Researcher: The target is Group-specific protein from Bacillus, possibly one domain of it: MPKKKIEDFLTDSEKEELIENYKCLREARTKREANHFGEVVNHLLNKAKKRIIEDAGIPDENAATIQTKRKALF

The starting nanobody, numbered sequentially along its chain, is: EVQLVESGGGLVQAGGSLRLSCAASGSVSNILTVGWYRQAPGKQRVVVASIFISGSLEYSNSVKGRFTISRDNAKNTVYLQMNSLKPEDTAVYYCWLFKFPFEEYWGQGTQVTVSS

Here is the predicted structure of the unmutated complex.
Amino acid sequence: MPKKKIEDFLTDSEKEELIENYKCLREARTKREANHFGEVVNHLLNKAKKRIIEDAGIPDENAATIQTKRKALF
Amino acid sequence: EVQLVESGGGLVQAGGSLRLSCAASGSVSNILTVGWYRQAPGKQRVVVASIFISGSLEYSNSVKGRFTISRDNAKNTVYLQMNSLKPEDTAVYYCWLFKFPFEEYWGQGTQVTVSS
């Protein structure tokens, strides 16, 4: 069980940004808006996960990269 | 509260394939990301693949082109199709789910052993 949580790798400002953009995603009226807010949430989560990797000293072979592909929303 | 149950692990020869399943139950709304981590003996738990709420996919560099993550929302189940398996893929594979705002859930893990 990891001792540090993904939340620990976000600044207070980034947490606020994640929360606000998730709320906006839930209230989005268009696909374009939903895509925008979803990508902001994804970006923040990717930042935290990258910081976990760097903190743990994990080799590049286990590093992850995001593929911009067809959406799997729903 | 979310419960995650993995299945599909086992012993397989190098070059073989396995499909892991992770069934999620409980309060499965507001999920920001789901995915798979693995832990090899004596190593730290590391990400294998994940699906973000935006629909974007993430793969570790060591599994790109060999593993495919997918999900079936009707069944609340996430899959990891593992092809071209190598001995270095031997690990306990854990399902992981991150729920808004900052709730993490882990499965108990399923062992994957790849013999040469």

Modeller: All structures and binding effects here are computed, not measured.

Researcher: Does S54N, in the binder's CDR2, undermine anything the starting design does against the target?

Modeller: No, it keeps pace in the predictions. Neither the serine nor the asparagine version has a dependable placement on the target, so there are no contacts to compare. The starting design remains the running best.

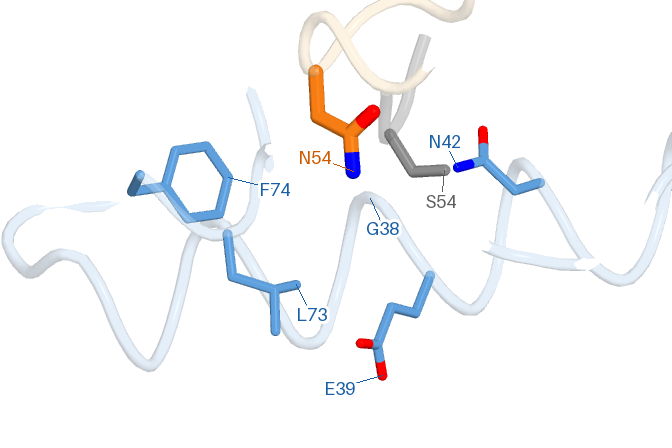
S54N near target Gly38, Glu39 and Asn42, with the old side chain in gray, the new one in orange and target residues in blue. Dashes in these pictures mark polar contacts in a single prediction; some don't hold up in repeat predictions, and the text doesn't count them.

Researcher: Is the L32R variant, in CDR1, a stronger or weaker binder than the running best?

Modeller: Weaker, by prediction. A hydrophobic side chain gives way to a long, positively charged one, but both complexes are too uncertain for contacts to explain the loss.

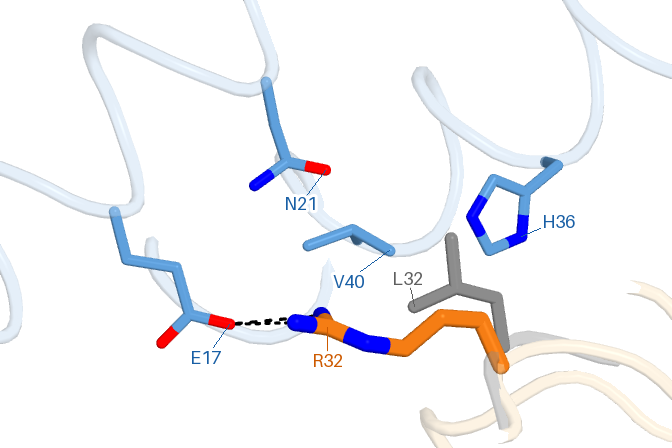
L32R near target Glu17, Asn21, His36 and Val40, with the old binder laid onto the new pose.

Researcher: Would E104G, in CDR3, disrupt binding?

Modeller: Yes, predicted binding suffers. Glycine removes the acidic side chain and makes the backbone more flexible. With the binder's position unresolved before and after, it is unclear which matters.

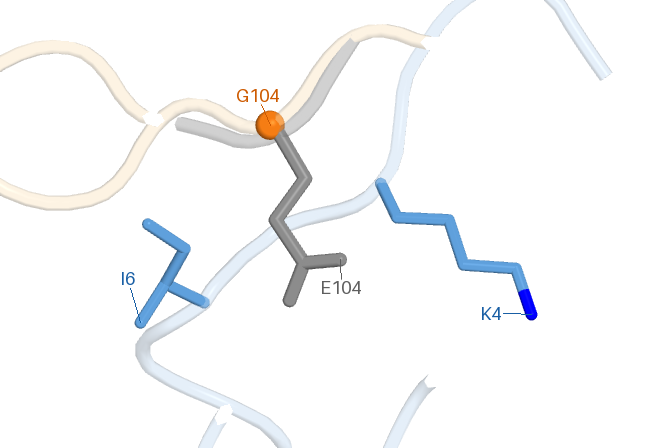
E104G near target Lys4 and Ile6, with the old binder laid onto the new pose.

Researcher: If L32P went into CDR1, would the complex be more or less stable?

Modeller: Less stable, as modelled. There are no reliable contacts to consult, but arginine and proline both fall short here, which suggests that leucine's size and hydrophobic shape matter.

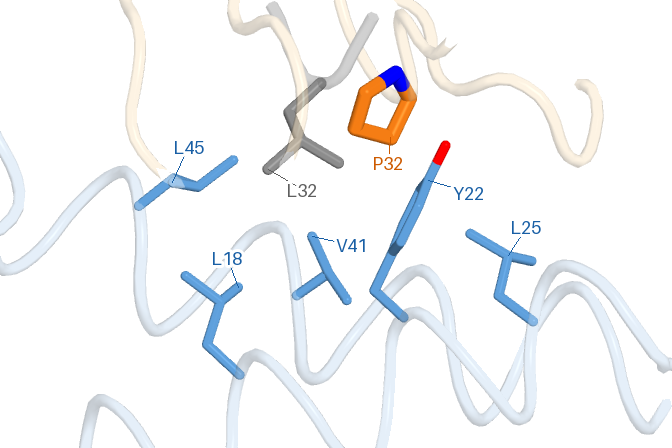
L32P with target Leu18, Tyr22, Leu25, Val41 and Leu45.

Researcher: Does F102L, in CDR3, undermine the running best?

Modeller: Yes, the prediction is poorer. Leucine stays hydrophobic but lacks phenylalanine's broad, flat ring. Neither version docks convincingly, so lost packing is only a guess.

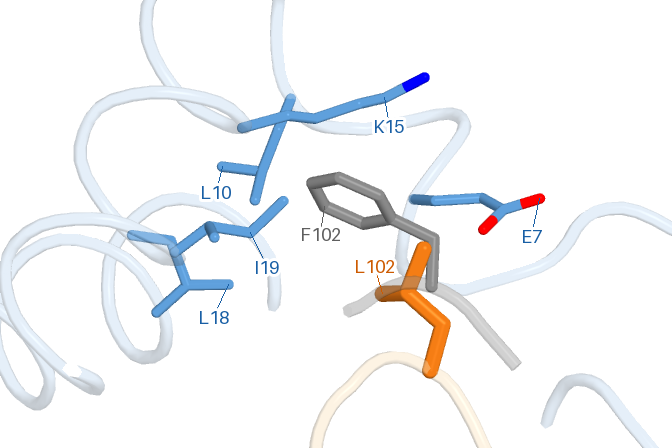
F102L with target Glu7, Leu10, Lys15, Leu18 and Ile19.

Researcher: Is the F52S variant, in CDR2, stronger or weaker?

Modeller: Neither, its predicted binding is about on par. Binder Phe52 has no contacts that can be trusted, while Ser52 rests against target Asn42. The ring seems dispensable, but removing it brings no clear gain, so the starting design stays.

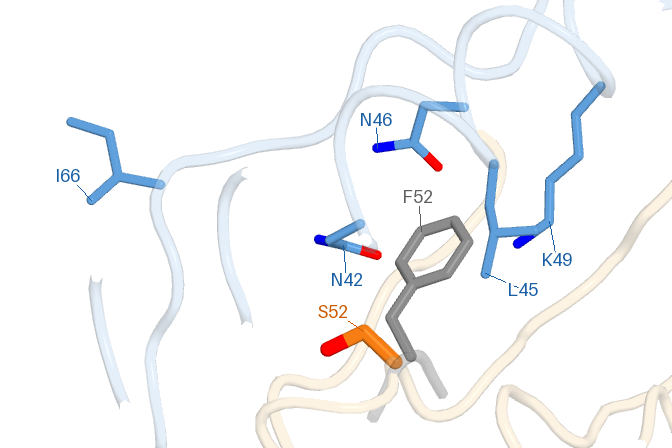
F52S with target Asn42, Leu45, Asn46 and Lys49.

Researcher: Would E104D disrupt binding?

Modeller: Yes, binding is expected to weaken. Aspartate keeps the charge on a side chain one carbon shorter. The placement remains uncertain, but since glycine also loses, binder position 104 may need glutamate's reach.

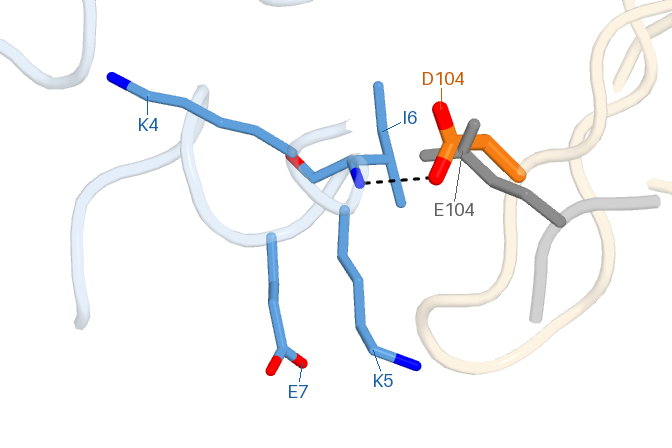
E104D with target Lys4, Lys5, Ile6 and Glu7.

Researcher: With N30D in CDR1, would the complex be more or less stable?

Modeller: Far more stable, in the prediction. With Asn30 the binder has no settled position. Asp30 forms a salt bridge with target Arg26, and both hydrogen-bonds to and lies against target Tyr22. Aspartate is nearly the same shape as asparagine, so the new negative charge is the likely cause: it complements the arginine and can accept a hydrogen bond from a tyrosine hydroxyl. N30D is carried forward as the running best.

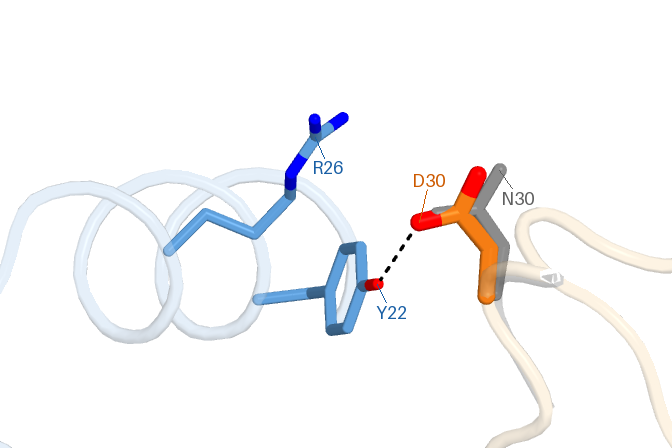
N30D with target Tyr22 and Arg26.

Researcher: Does P101L, in CDR3, undermine what the running best does well?

Modeller: Yes, severely, according to the model. Binder Pro101 only grazes target Leu18 and Ile19, yet with leucine the complex loses its defined arrangement. Such light contact hardly explains so large a drop. Proline restricts the backbone, so it may be holding CDR3 in shape.

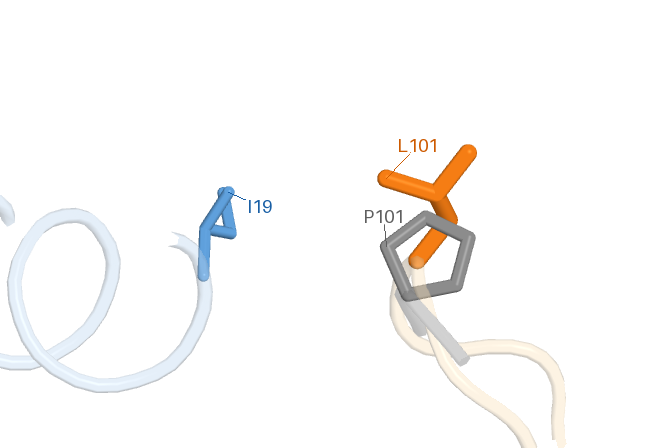
P101L with target Ile19.

Researcher: Is the F100Y variant, also in CDR3, stronger or weaker?

Modeller: Stronger, as computed. Binder Phe100 sits against target Ile19 and Tyr22, and Tyr100 keeps both while also reaching Leu18. Elsewhere, binder Leu32 gains contact with target Val41, while binder Trp96 loses contact with target Lys49. Tyrosine preserves the ring and adds a hydroxyl, which may seat it better on this helix. The running best is now N30D/F100Y.

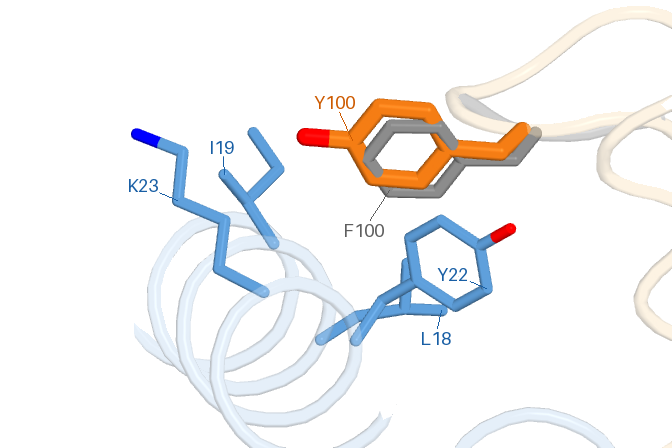
F100Y with target Leu18, Ile19, Tyr22 and Lys23.

Researcher: Would E104L disrupt binding?

Modeller: Yes, predicted binding falls sharply. In the running best, Glu104 lies along target Lys5 and Ile6 and hydrogen-bonds to the Ile6 backbone. Leucine's side chain cannot make that bond, and the binder's placement becomes unreliable. The need for a polar group at the right distance could also explain glycine and aspartate.

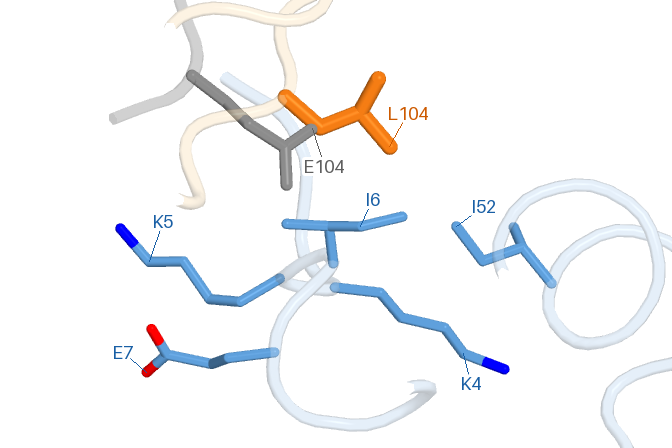
E104L with target Lys4, Lys5, Ile6 and Glu7.

Researcher: If S54H went in, would the complex be more or less stable?

Modeller: Less stable, by prediction. Binder Ser54 nestles against target Gly38 and Glu39 and hydrogen-bonds to Glu39, whereas His54 touches Asn35 instead. The binder's Ile53 backbone gains a hydrogen bond to target Asn42. However, binder Ser56 loses its bond to target Glu39, binder Gln44 loses its bond to the target's Ala56 backbone, and binder Leu32 leaves target Val41. The ring may be too bulky here, given that the smaller asparagine is tolerated in the starting design.

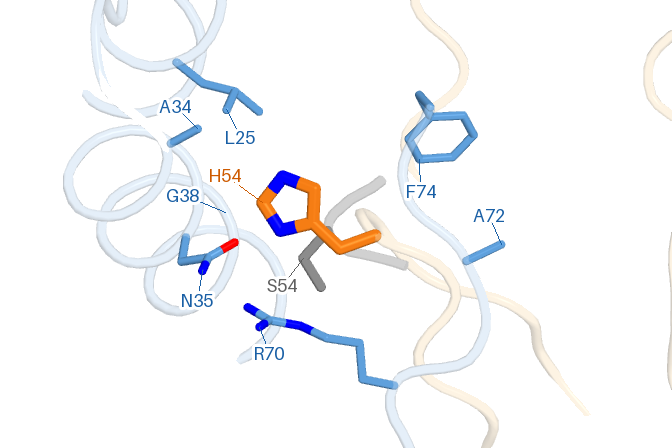
S54H with target Ala34, Asn35 and Gly38.

Researcher: Does P101E undermine the running best?

Modeller: Yes, the predicted loss is large. Binder Pro101 just brushes target Leu18, and with glutamate no trustworthy arrangement remains. A hydrophobic and a charged replacement both do badly, which points to proline's backbone constraint as the useful property.

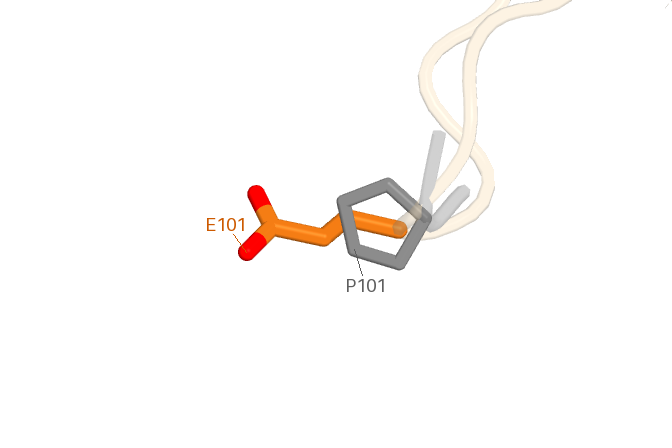
P101E, with the variant laid onto the earlier design's pose and no target residue close enough to be drawn.

Researcher: Is the F52N variant stronger or weaker than the running best?

Modeller: Stronger, in the model. Binder Phe52 leans on target Asn42, Leu45 and Asn46. Asn52 keeps the Asn42 contact and hydrogen-bonds to Asn46 and Lys49, so a compact amide seems to suit this largely polar stretch of helix. Binder Thr33 also gains packing and a hydrogen bond with target Lys49, and binder Tyr37 meets target Ile52. In exchange, binder Ser54 lets go of target Gly38 and Glu39, and binder Gln44 loses its bond to the target's Ala56 backbone. The running best becomes N30D/F52N/F100Y.

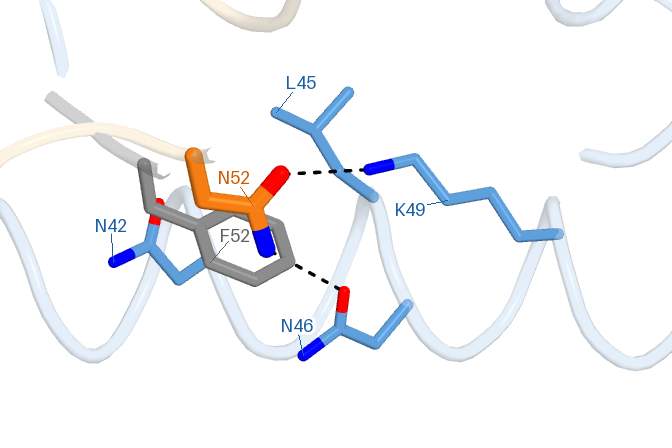
F52N with target Asn42, Leu45, Asn46 and Lys49.

Researcher: Would V28I, in CDR1, disrupt binding?

Modeller: No, predicted binding looks undisturbed. Neither valine nor the slightly larger isoleucine touches the target consistently. The variant does lose the salt bridge from binder Asp30 to target Arg26, along with contacts from binder Arg45 to target Met1 and binder Asn61 to the target's Asp60 backbone. The contacts don't explain why this costs so little. Val28 stays.

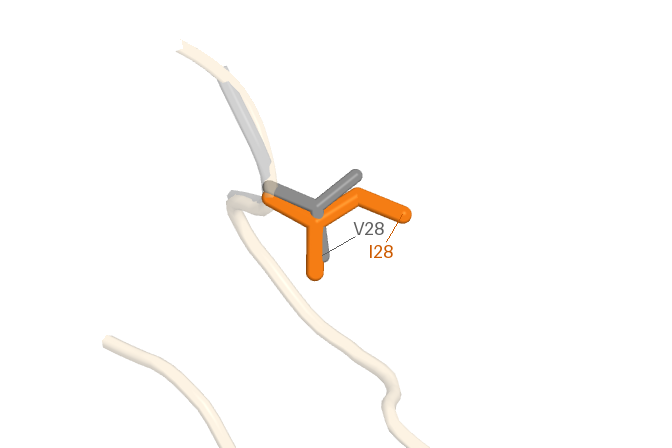
V28I, with no target residue close enough to be drawn.

Researcher: With T33D in CDR1, would the complex be more or less stable?

Modeller: About equally stable, as computed. Binder Thr33 touches target Leu45 and Lys49 and hydrogen-bonds to the lysine. Asp33 keeps Leu45 and forms a salt bridge with Lys49. Binder Val46 gains contact with target Ile53, and binder Ser54 bonds to target Asn42. Against that, binder Tyr37 leaves target Ile52, and binder Gln44 and Asn52 lose their bonds to target Asp55 and Asn46, respectively. The changes appear to cancel, and Thr33 is kept.

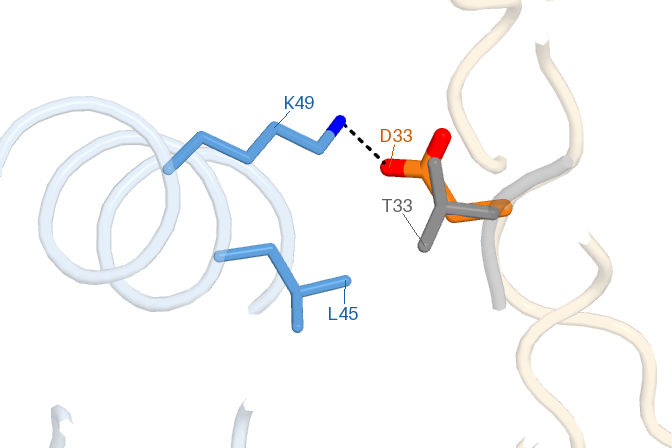
T33D with target Leu45 and Lys49.

Researcher: Does N52Y undermine what the running best does well?

Modeller: Yes, it is predicted to bind less well. Like binder Asn52, Tyr52 touches target Asn42 and hydrogen-bonds to Lys49. It adds packing with Leu45 and Ile66 but gives up the bond to Asn46. Binder Ser54 gains a hydrogen bond to target Asn42, binder Leu57 pairs backbones with target Gln67, and binder Glu58 forms a salt bridge with target Lys49. Meanwhile binder Thr33 and Tyr37 lose the contacts that arrived with asparagine.

Both aromatic rings may crowd this spot. Serine only matches phenylalanine in the starting design, so asparagine's advantage probably involves its hydrogen bonding as well as its size.

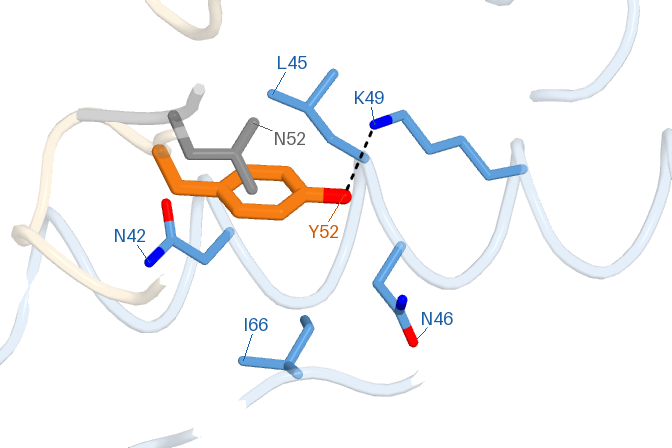
N52Y with target Asn42, Leu45, Asn46, Lys49 and Ile66.

Researcher: Is the E104W variant stronger or weaker?

Modeller: Much weaker, by prediction. Binder Glu104's hold on target Lys5 and Ile6 disappears, and Trp104 lies against Ala48, Lys49 and Ile52 as the binder shifts. Binder Tyr37 and Arg45 now meet target Ile53, and binder Ile53 meets target Gly38, but Asp30 loses its hold on target Tyr22 and Arg26. The new packing apparently cannot replace the polar anchors.

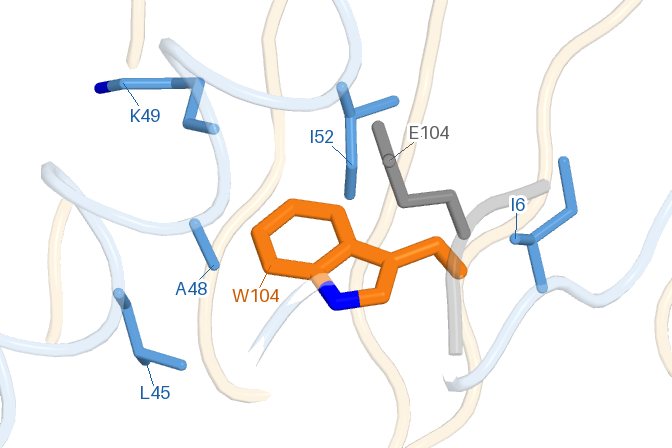
E104W with target Ile6, Ala48, Lys49 and Ile52, with the old binder laid onto the new pose.

Researcher: Would F102M disrupt binding?

Modeller: Yes, the modelled loss is large. Binder Phe102 fits against target Glu7, Lys15, Leu18 and Ile19, and methionine keeps all but Glu7. Binder Arg45 also loses target Met1, and binder Asn61 loses its bond to the target's Asp60 backbone. Since leucine falls short too, this patch seems to need a broad, rigid ring more than hydrophobicity alone.

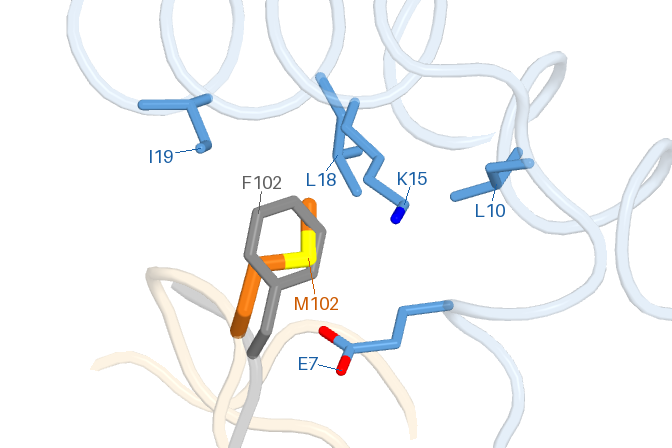
F102M with target Glu7, Leu10, Lys15, Leu18 and Ile19.

Researcher: Which design comes out best overall?

Modeller: N30D/F52N/F100Y, which is predicted to bind far better than the start and has a confidently modelled interface. Its sequence is: EVQLVESGGGLVQAGGSLRLSCAASGSVSDILTVGWYRQAPGKQRVVVASINISGSLEYSNSVKGRFTISRDNAKNTVYLQMNSLKPEDTAVYYCWLFKYPFEEYWGQGTQVTVSS

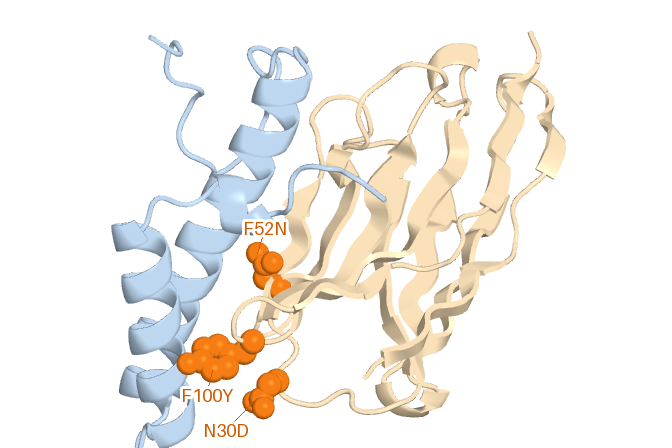
The whole final complex, with the target in pale blue, the binder in pale orange and the side chains that differ from the start as orange spheres.

Researcher: What does this target want from a binder?

Modeller: The predictions favor hydrophobic packing framed by well-placed polar groups. The target surface around Leu18, Ile19 and Tyr22 suits leucine at binder position 32 and aromatic rings at 100 and 102. Tyrosine is preferred at 100, where in the final model it also hydrogen-bonds to the target's Ile19 backbone. Proline at 101 probably shapes that loop.

Among the polar positions, they favor aspartate at binder 30 for target Tyr22 and Arg26, asparagine at 52 for target Asn46 and Lys49, and glutamate at 104 for the target's Ile6 backbone. Binder positions 28 and 33 tolerate isoleucine and aspartate, respectively.

They disfavor aromatic bulk at binder 52, histidine at 54, arginine or proline at 32, a nonaromatic side chain at 102, and replacing Pro101 or Glu104. Extra contacts offer little predicted benefit when they displace the ones already holding the binder in place.